Fitting a Minibinder to the Strands of an ATP-Binding Protein

How does a helical protein grip a surface made largely of strands and rich in glycine? Glycine offers no side chain to hold, so a partner must work with exposed backbone and with the aromatic rings, prolines and charges scattered around it, all in competition with water. That is the problem posed by our target, an ATP-binding protein from Nocardiopsaceae, or possibly one domain of it.

The target sequence: MVHEVGAQEKISYGRNDRFAGGPVGGGSFWTDDDGQPVAKIGGPREWRPTPMIDVRVGDVFSVGGQAWRVTDIVDADSPSAYLLATRIS

The starting minibinder, 92 residues long: GIKERLKKELEEQIDEEYEDWSIYTWLAGVIEQYVRDPKSPFYKAASAEDFEQMLELIDEVLPLLSPEYAKELRKTKKRAQKALKLKKKEEQ

Here is the predicted structure of the unmutated complex.
């Protein structure tokens, strides 16, 4: 899948979403001790040996040679939780 | 029950041209939401039976995974076993 720089994608709790290089899946979405939302996401084979990472608003993850910045994490602690990410390079 | 629901959701995602192993990160993530923190609304809403069903599903999936993903799912399994033990004590 090809995305322009500036494109937005959504990663939802309990869903896999398509990115260049493979799917990225939404795991747990919770609120940390400081009241900030956190999401655990699972990435494609290129993320080995660390198949899952925790991300916060402002964090950058890479998939398929593209860098994505988490811009929002919404409804943490809920089945409707999701994050938004924007491709920055 | 929750096992049947999660199996249905897993099967629906397998048909999406995803690599098989990536679908199992979904399962670990979903179950982790229930077992990571006894204070969470997910843990509180789940019964001991729900956790038993999650453990059954984990056991069915583990043989299908490459070693690095099986390692992550086994971590989730251990947390789920701990959560089940705690939930059974609460339900006594």
């Amino acid at each position: 899948m090809v995305h322009e720089v500036g494109a937005q994608e959504k990663i939802s709790y309990g869903r896999n979403d398509r990115f260049a290089g493979g799917p990225v899946g939404g795991g747990s979405f919770w609120t940390d001790d400081d009241g900030q939302p956190v999401a655990k996401i699972g990435g494609p084979r290129e993320w080995r040996p660390t198949p899952m990472i925790d991300v916060r608003v402002g964090d950058v993850f890479s998939v398929g040679g593209q860098a994505w910045r988490v811009t929002d994490i919404v409804d943490a602690d809920s089945p409707s939780a999701y994050l938004l990410a924007t491709r920055i390079s | 029950g929750i096992k049947e629901r999660l199996k249905k959701e897993l099967e629906e995602q397998i048909d999406e041209e995803y690599e098989d192993w990536s679908i199992y990160t979904w399962l670990a993530g979903v179950i982790e939401q229930y077992v990571r923190d006894p204070k969470s609304p997910f843990y509180k809403a789940a019964s001991a039976e729900d956790f038993e069903q999650m453990l059954e599903l984990i056991d069915e999936v583990l043989p299908l995974l490459s070693p690095e993903y099986a390692k992550e799912l086994r971590k989730t399994k251990k947390r789920a076993q701990k959560a089940l033990k705690l939930k059974k004590k609460e339900e006594q």

Every structure and every change in binding here comes from computation, not measurement. Each variant is built on the working design, meaning the best so far, and compared with it. Edits always refer to the binder.

Is predicted binding to the target preserved, improved, or reduced following R36->W?

Result: Greatly reduced. In the starting design, R36 on the binder's second helix lies against the target's W30. With tryptophan there, the binder has no reliable placement on the target. A rigid double ring may not fit where a flexible arginine does, but no trustworthy contacts are available to check that idea.

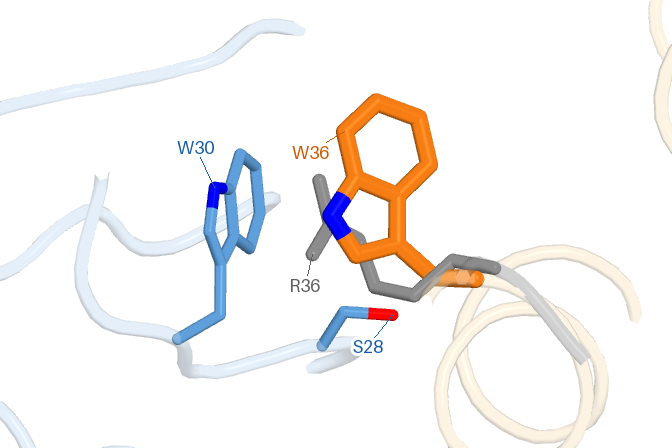
R36->W beside target S28 and W30, with the old side chain gray, the new one orange and target residues blue. The close-ups each come from a single predicted structure, whose polar contacts are dashed; some don't hold up in repeat predictions, and the text doesn't count them.

Is predicted binding preserved in the E19->P variant?

Result: Preserved and greatly improved. E19, at the start of the second helix, only grazes target R45, and proline makes no lasting contact at all. Elsewhere, binder D15 gains a salt bridge with target R18, binder E17 packs against that arginine, and the backbone of binder Q13 gains a hydrogen bond to target N16. In exchange, Q13 loses its bond to the backbone of target G14, and binder W21 stops packing against target G43 and P44. Proline restricts the backbone and suits a helix's first turn, so it plausibly helps by steadying the preceding loop. E19->P joins the working design.

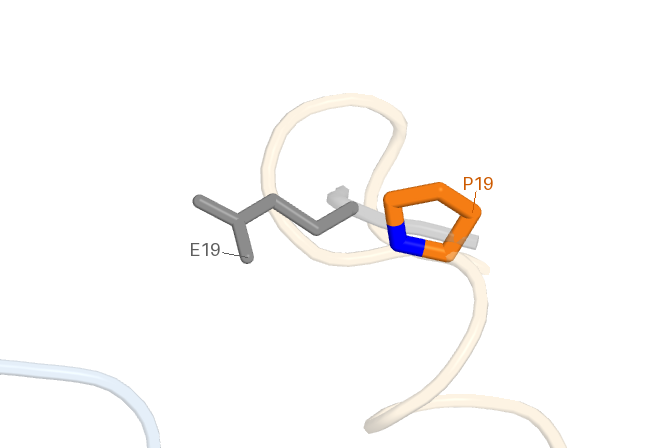
E19->P, with the old binder laid onto the new pose and no target residue near enough to draw.

Does R36->H strengthen or weaken the modelled complex?

Result: Weakens it. Histidine still rests against target W30, while binder Q13 loses its packing on target N16 and other contacts appear. Touching W30 is apparently not enough; arginine's reach or its dependable positive charge may matter too.

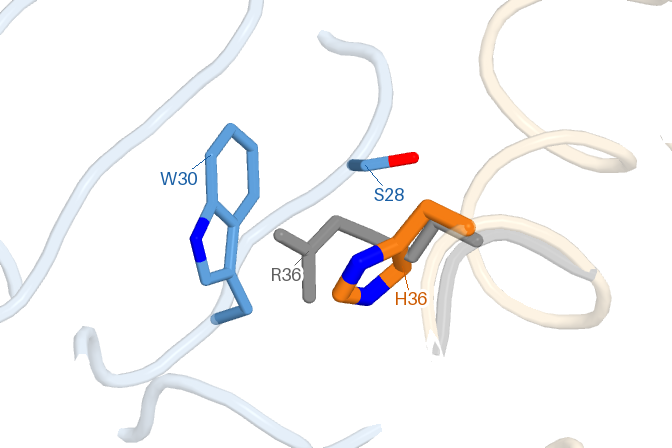
R36->H with target S28 and W30.

Is binding expected to be preserved, improved, or reduced following Q33->F?

Result: Sharply reduced. Q33, on the second helix, nestles against target Y13 and S28 and hydrogen-bonds to the backbone of target F29. The phenylalanine variant yields no convincing bound arrangement. Its ring cannot supply that hydrogen bond and may also be too bulky for the space.

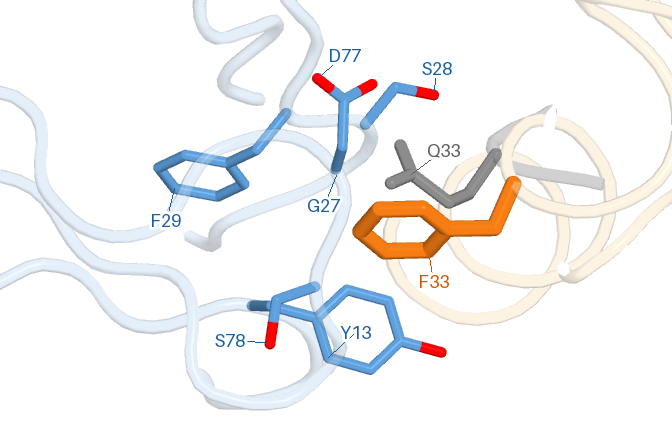
Q33->F among target Y13, G27, S28, F29, D77 and S78.

Is predicted binding preserved in the E17->D variant?

Result: Yes, essentially preserved. At this loop position, either acid packs against target R18 and forms a salt bridge with it. A loop facing a long, mobile arginine can probably absorb the loss of one methylene group. The working design keeps E17.

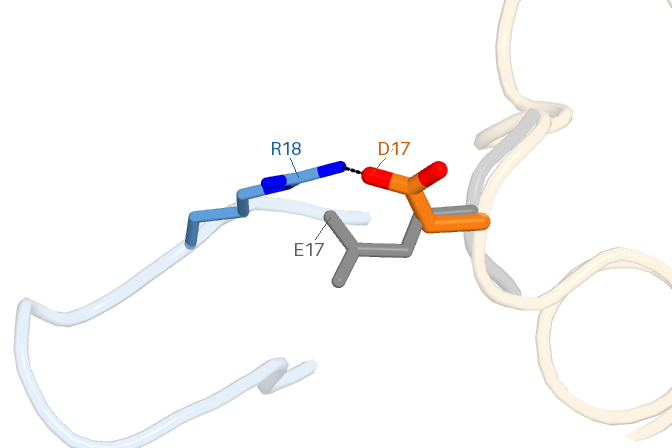
E17->D with target R18.

Does V30->F strengthen or weaken the computed complex?

Result: Weakens it considerably. V30, on the second helix, sits against target Y13. Phenylalanine keeps that contact and adds a hydrogen bond from its own backbone to Y13. However, binder G29 loses a hydrogen bond to target S28, and binder Q13 and E17 lose their packing on target N16 and R18, respectively. The larger side chain may be nudging the whole binder out of position.

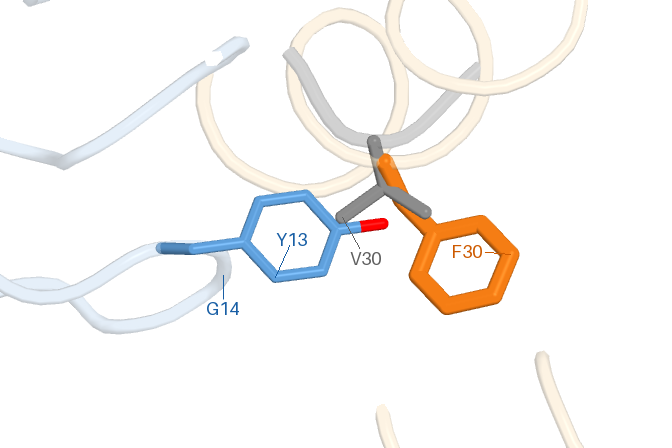
V30->F with target Y13 and G14.

Is predicted binding preserved, improved, or reduced following R36->L?

Result: Greatly reduced. Leucine might seem a natural partner for target W30, yet no dependable complex emerges. Like histidine, it is shorter than arginine, and it carries no charge. Hydrophobic character alone appears to be a poor substitute.

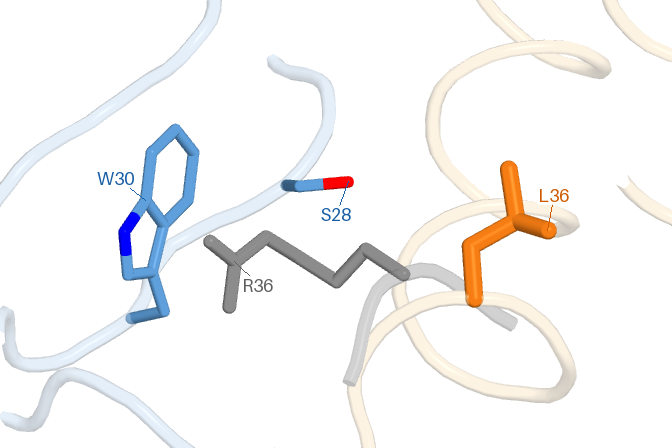
R36->L laid onto the earlier design's pose, with target S28 and W30.

Is computed binding preserved in the Y18->D variant?

Result: No, it's much reduced. Y18, in the loop before the second helix, packs against target P23. Aspartate gives that up for a salt bridge with target R45, and its binder neighbor E17 loses both its packing and its salt bridge with target R18. Aromatic rings pair well with proline's nonpolar ring, and a new charge pair seems unable to pay for the disturbed loop.

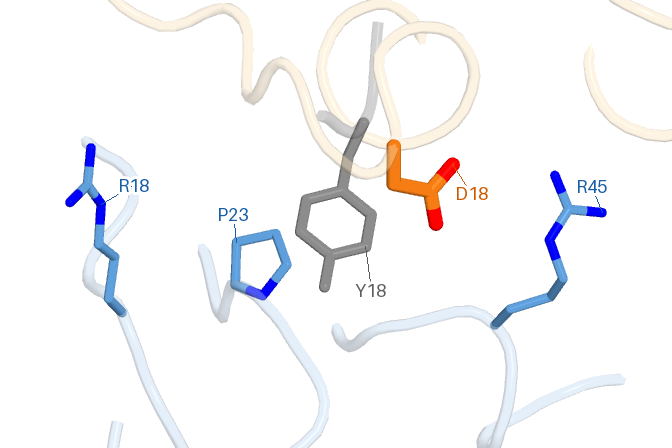
Y18->D with target R18, P23 and R45.

Does Y18->H strengthen or weaken the modelled complex?

Result: Weakens it greatly. Histidine maintains the contact with target P23, but binder E17 no longer packs against target R18, and binder K39 loses a salt bridge with target D33. Taken with the aspartate variant, this suggests that tyrosine's larger ring helps seat the binder in a way that simply touching P23 does not.

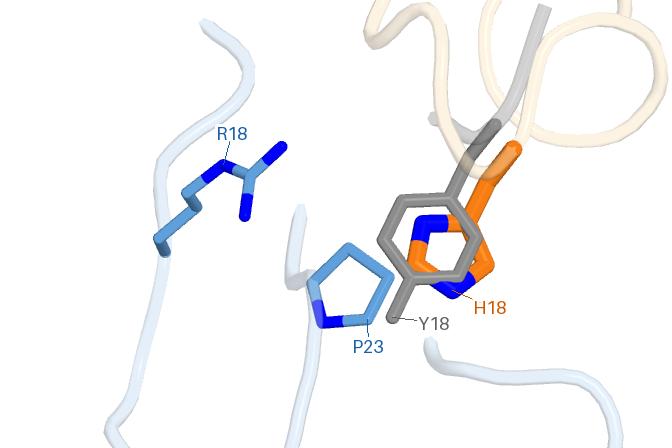
Y18->H with target R18 and P23.

Is binding expected to be preserved, improved, or reduced following S66->E?

Result: Sharply reduced. Binder S66 lies in a loop and has no persistent contact with the target. Glutamate forms a salt bridge with target R45, while target N16 loses its packing with binder Q13 and its hydrogen bond to the backbone of binder S22. Binder E17 also stops packing against target R18. As with Y18->D, reaching R45 may draw the binder away from more useful contacts.

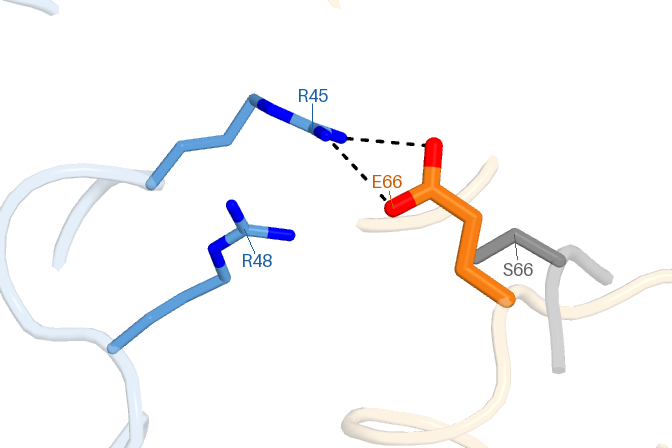
S66->E with target R45 and R48.

Is predicted binding preserved in the Q33->N variant?

Result: No, it's greatly reduced. Asparagine retains the packing against target Y13 and S28 and the bond to the backbone of target F29. What disappears is the hydrogen bond from its own backbone to S28, along with binder E17's packing on target R18. A shorter amide may have to pull the helix closer, though these modest changes do not fully explain so large a drop.

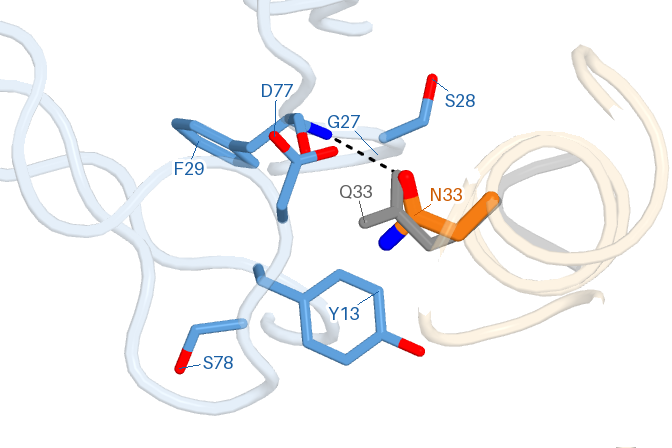
Q33->N among target Y13, G27, S28, F29, D77 and S78.

Does R36->W, now made with binder P19 in place, strengthen or weaken the computed complex?

Result: Weakens it severely. Once again, replacing the arginine that lies against target W30 leaves no credible docked structure. Whatever the proline contributes, it does not rescue this edit.

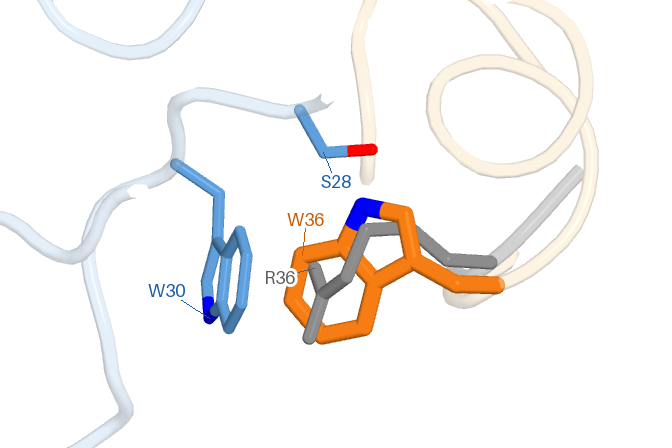
R36->W with target S28 and W30.

Is predicted binding preserved, improved, or reduced following Q13->L?

Result: Greatly reduced. Q13, on the first helix, has a reciprocal arrangement with target N16: each side chain hydrogen-bonds to the other residue's backbone. Leucine merely brushes target G14, R15 and N16. The bond from binder S22 to N16 goes too, as does the salt bridge from binder K39 to target D33. Exposed strand backbone favors a polar partner, which likely counts against leucine.

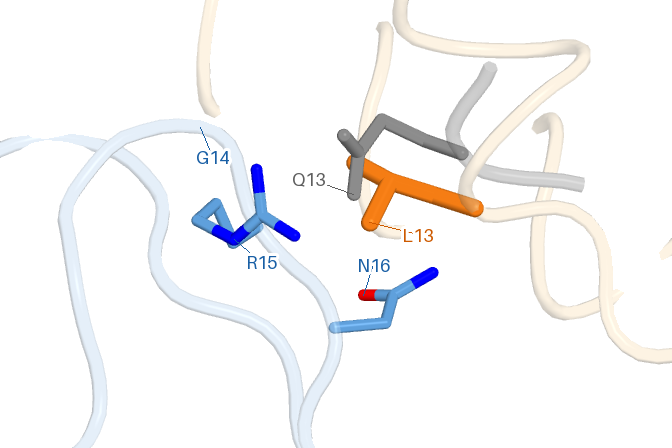
Q13->L with target G14, R15 and N16.

Is computed binding preserved in the Q13->N variant?

Result: No, it's much reduced. Asparagine keeps the reciprocal bonds and packs against target R15 and N16. Farther off, binder E17 loses its packing on target R18, and binder E68 loses a salt bridge with target R45. This position seems to need glutamine's length as well as its amide, perhaps because making the same bonds with a shorter arm shifts the rest of the interface.

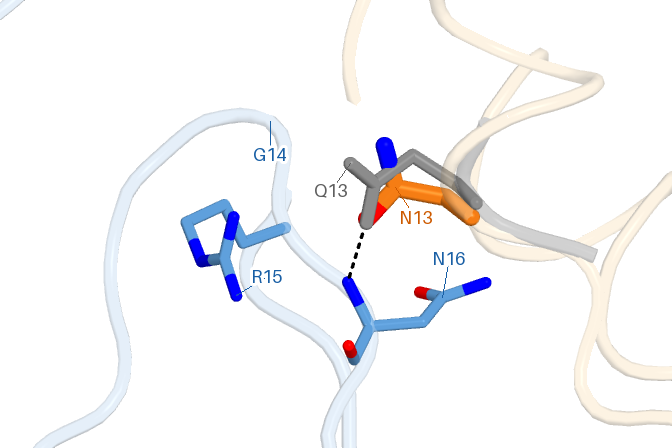
Q13->N with target G14, R15 and N16.

Does E32->D strengthen or weaken the modelled complex?

Result: Strengthens it. E32, on the second helix, hardly meets target S28. Aspartate hydrogen-bonds to that serine and packs against both it and target K40, while the backbones of binder G29 and Q33 give up their bonds to the serine's side chain. The shorter acid probably puts its carboxylate where it can be a better partner for the hydroxyl. E32->D joins the working design.

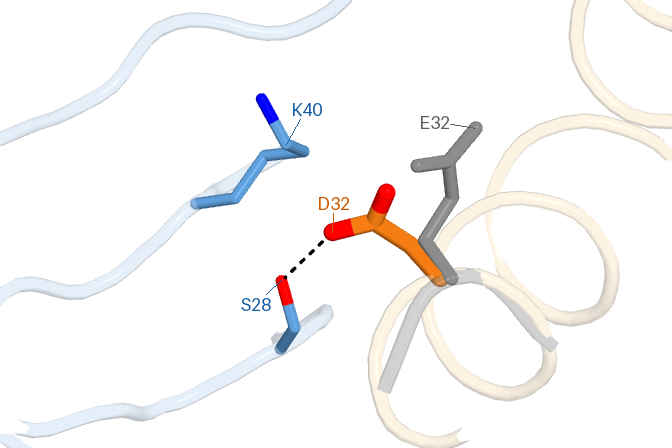
E32->D with target S28 and K40.

Is predicted binding preserved, improved, or reduced following E17->Q?

Result: Essentially preserved. Glutamine replaces the salt bridge to target R18 with a hydrogen bond and keeps the packing. Since glutamate, aspartate and glutamine fare alike, a close polar contact appears sufficient, with or without charge. E17 stays.

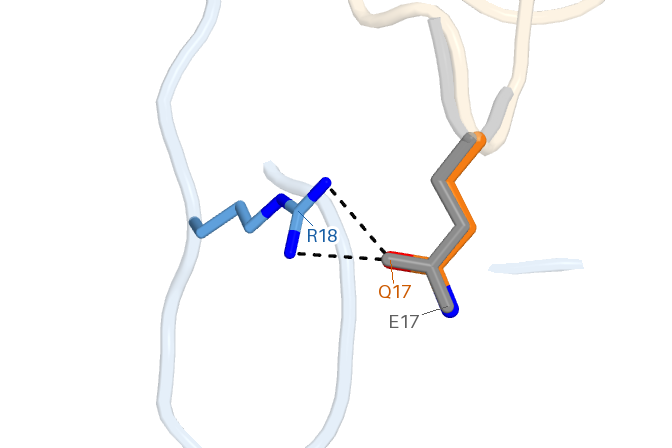
E17->Q with target R18.

The best design overall carries E19->P + E32->D and is predicted to bind far better than the start, with a confidently modelled interface.

Its sequence: GIKERLKKELEEQIDEEYPDWSIYTWLAGVIDQYVRDPKSPFYKAASAEDFEQMLELIDEVLPLLSPEYAKELRKTKKRAQKALKLKKKEEQ

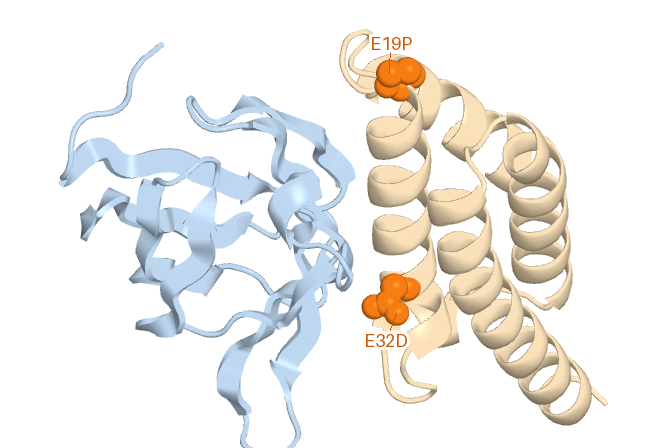
The final complex, with the target pale blue, the binder pale orange and the side chains from E19->P + E32->D as orange spheres.

So what does this target want from a binder? The predictions favor full-length glutamines at binder positions 13 and 33, bonding to the backbone of target N16 and F29, respectively. They favor tyrosine at 18 against target P23, a compact valine at 30 against target Y13, aspartate at 32 beside target S28 and K40, and arginine at 36 along target W30. Proline is preferred at 19, probably for backbone shape, while 17 accepts an acid or an amide facing target R18. Binder W21, W26 and F42 add aromatic contacts around target P23, G14 and Y13, respectively, though no variant tests them.

The predictions disfavor large rings at binder positions 30, 33 and 36, leucine at 13 or 36, histidine at 18 or 36, shortened amides at 13 and 33, and acids at 18 or 66 that pair with target R45. Judge each edit across the whole interface, because a contact kept or gained in one place often comes with a loss in another.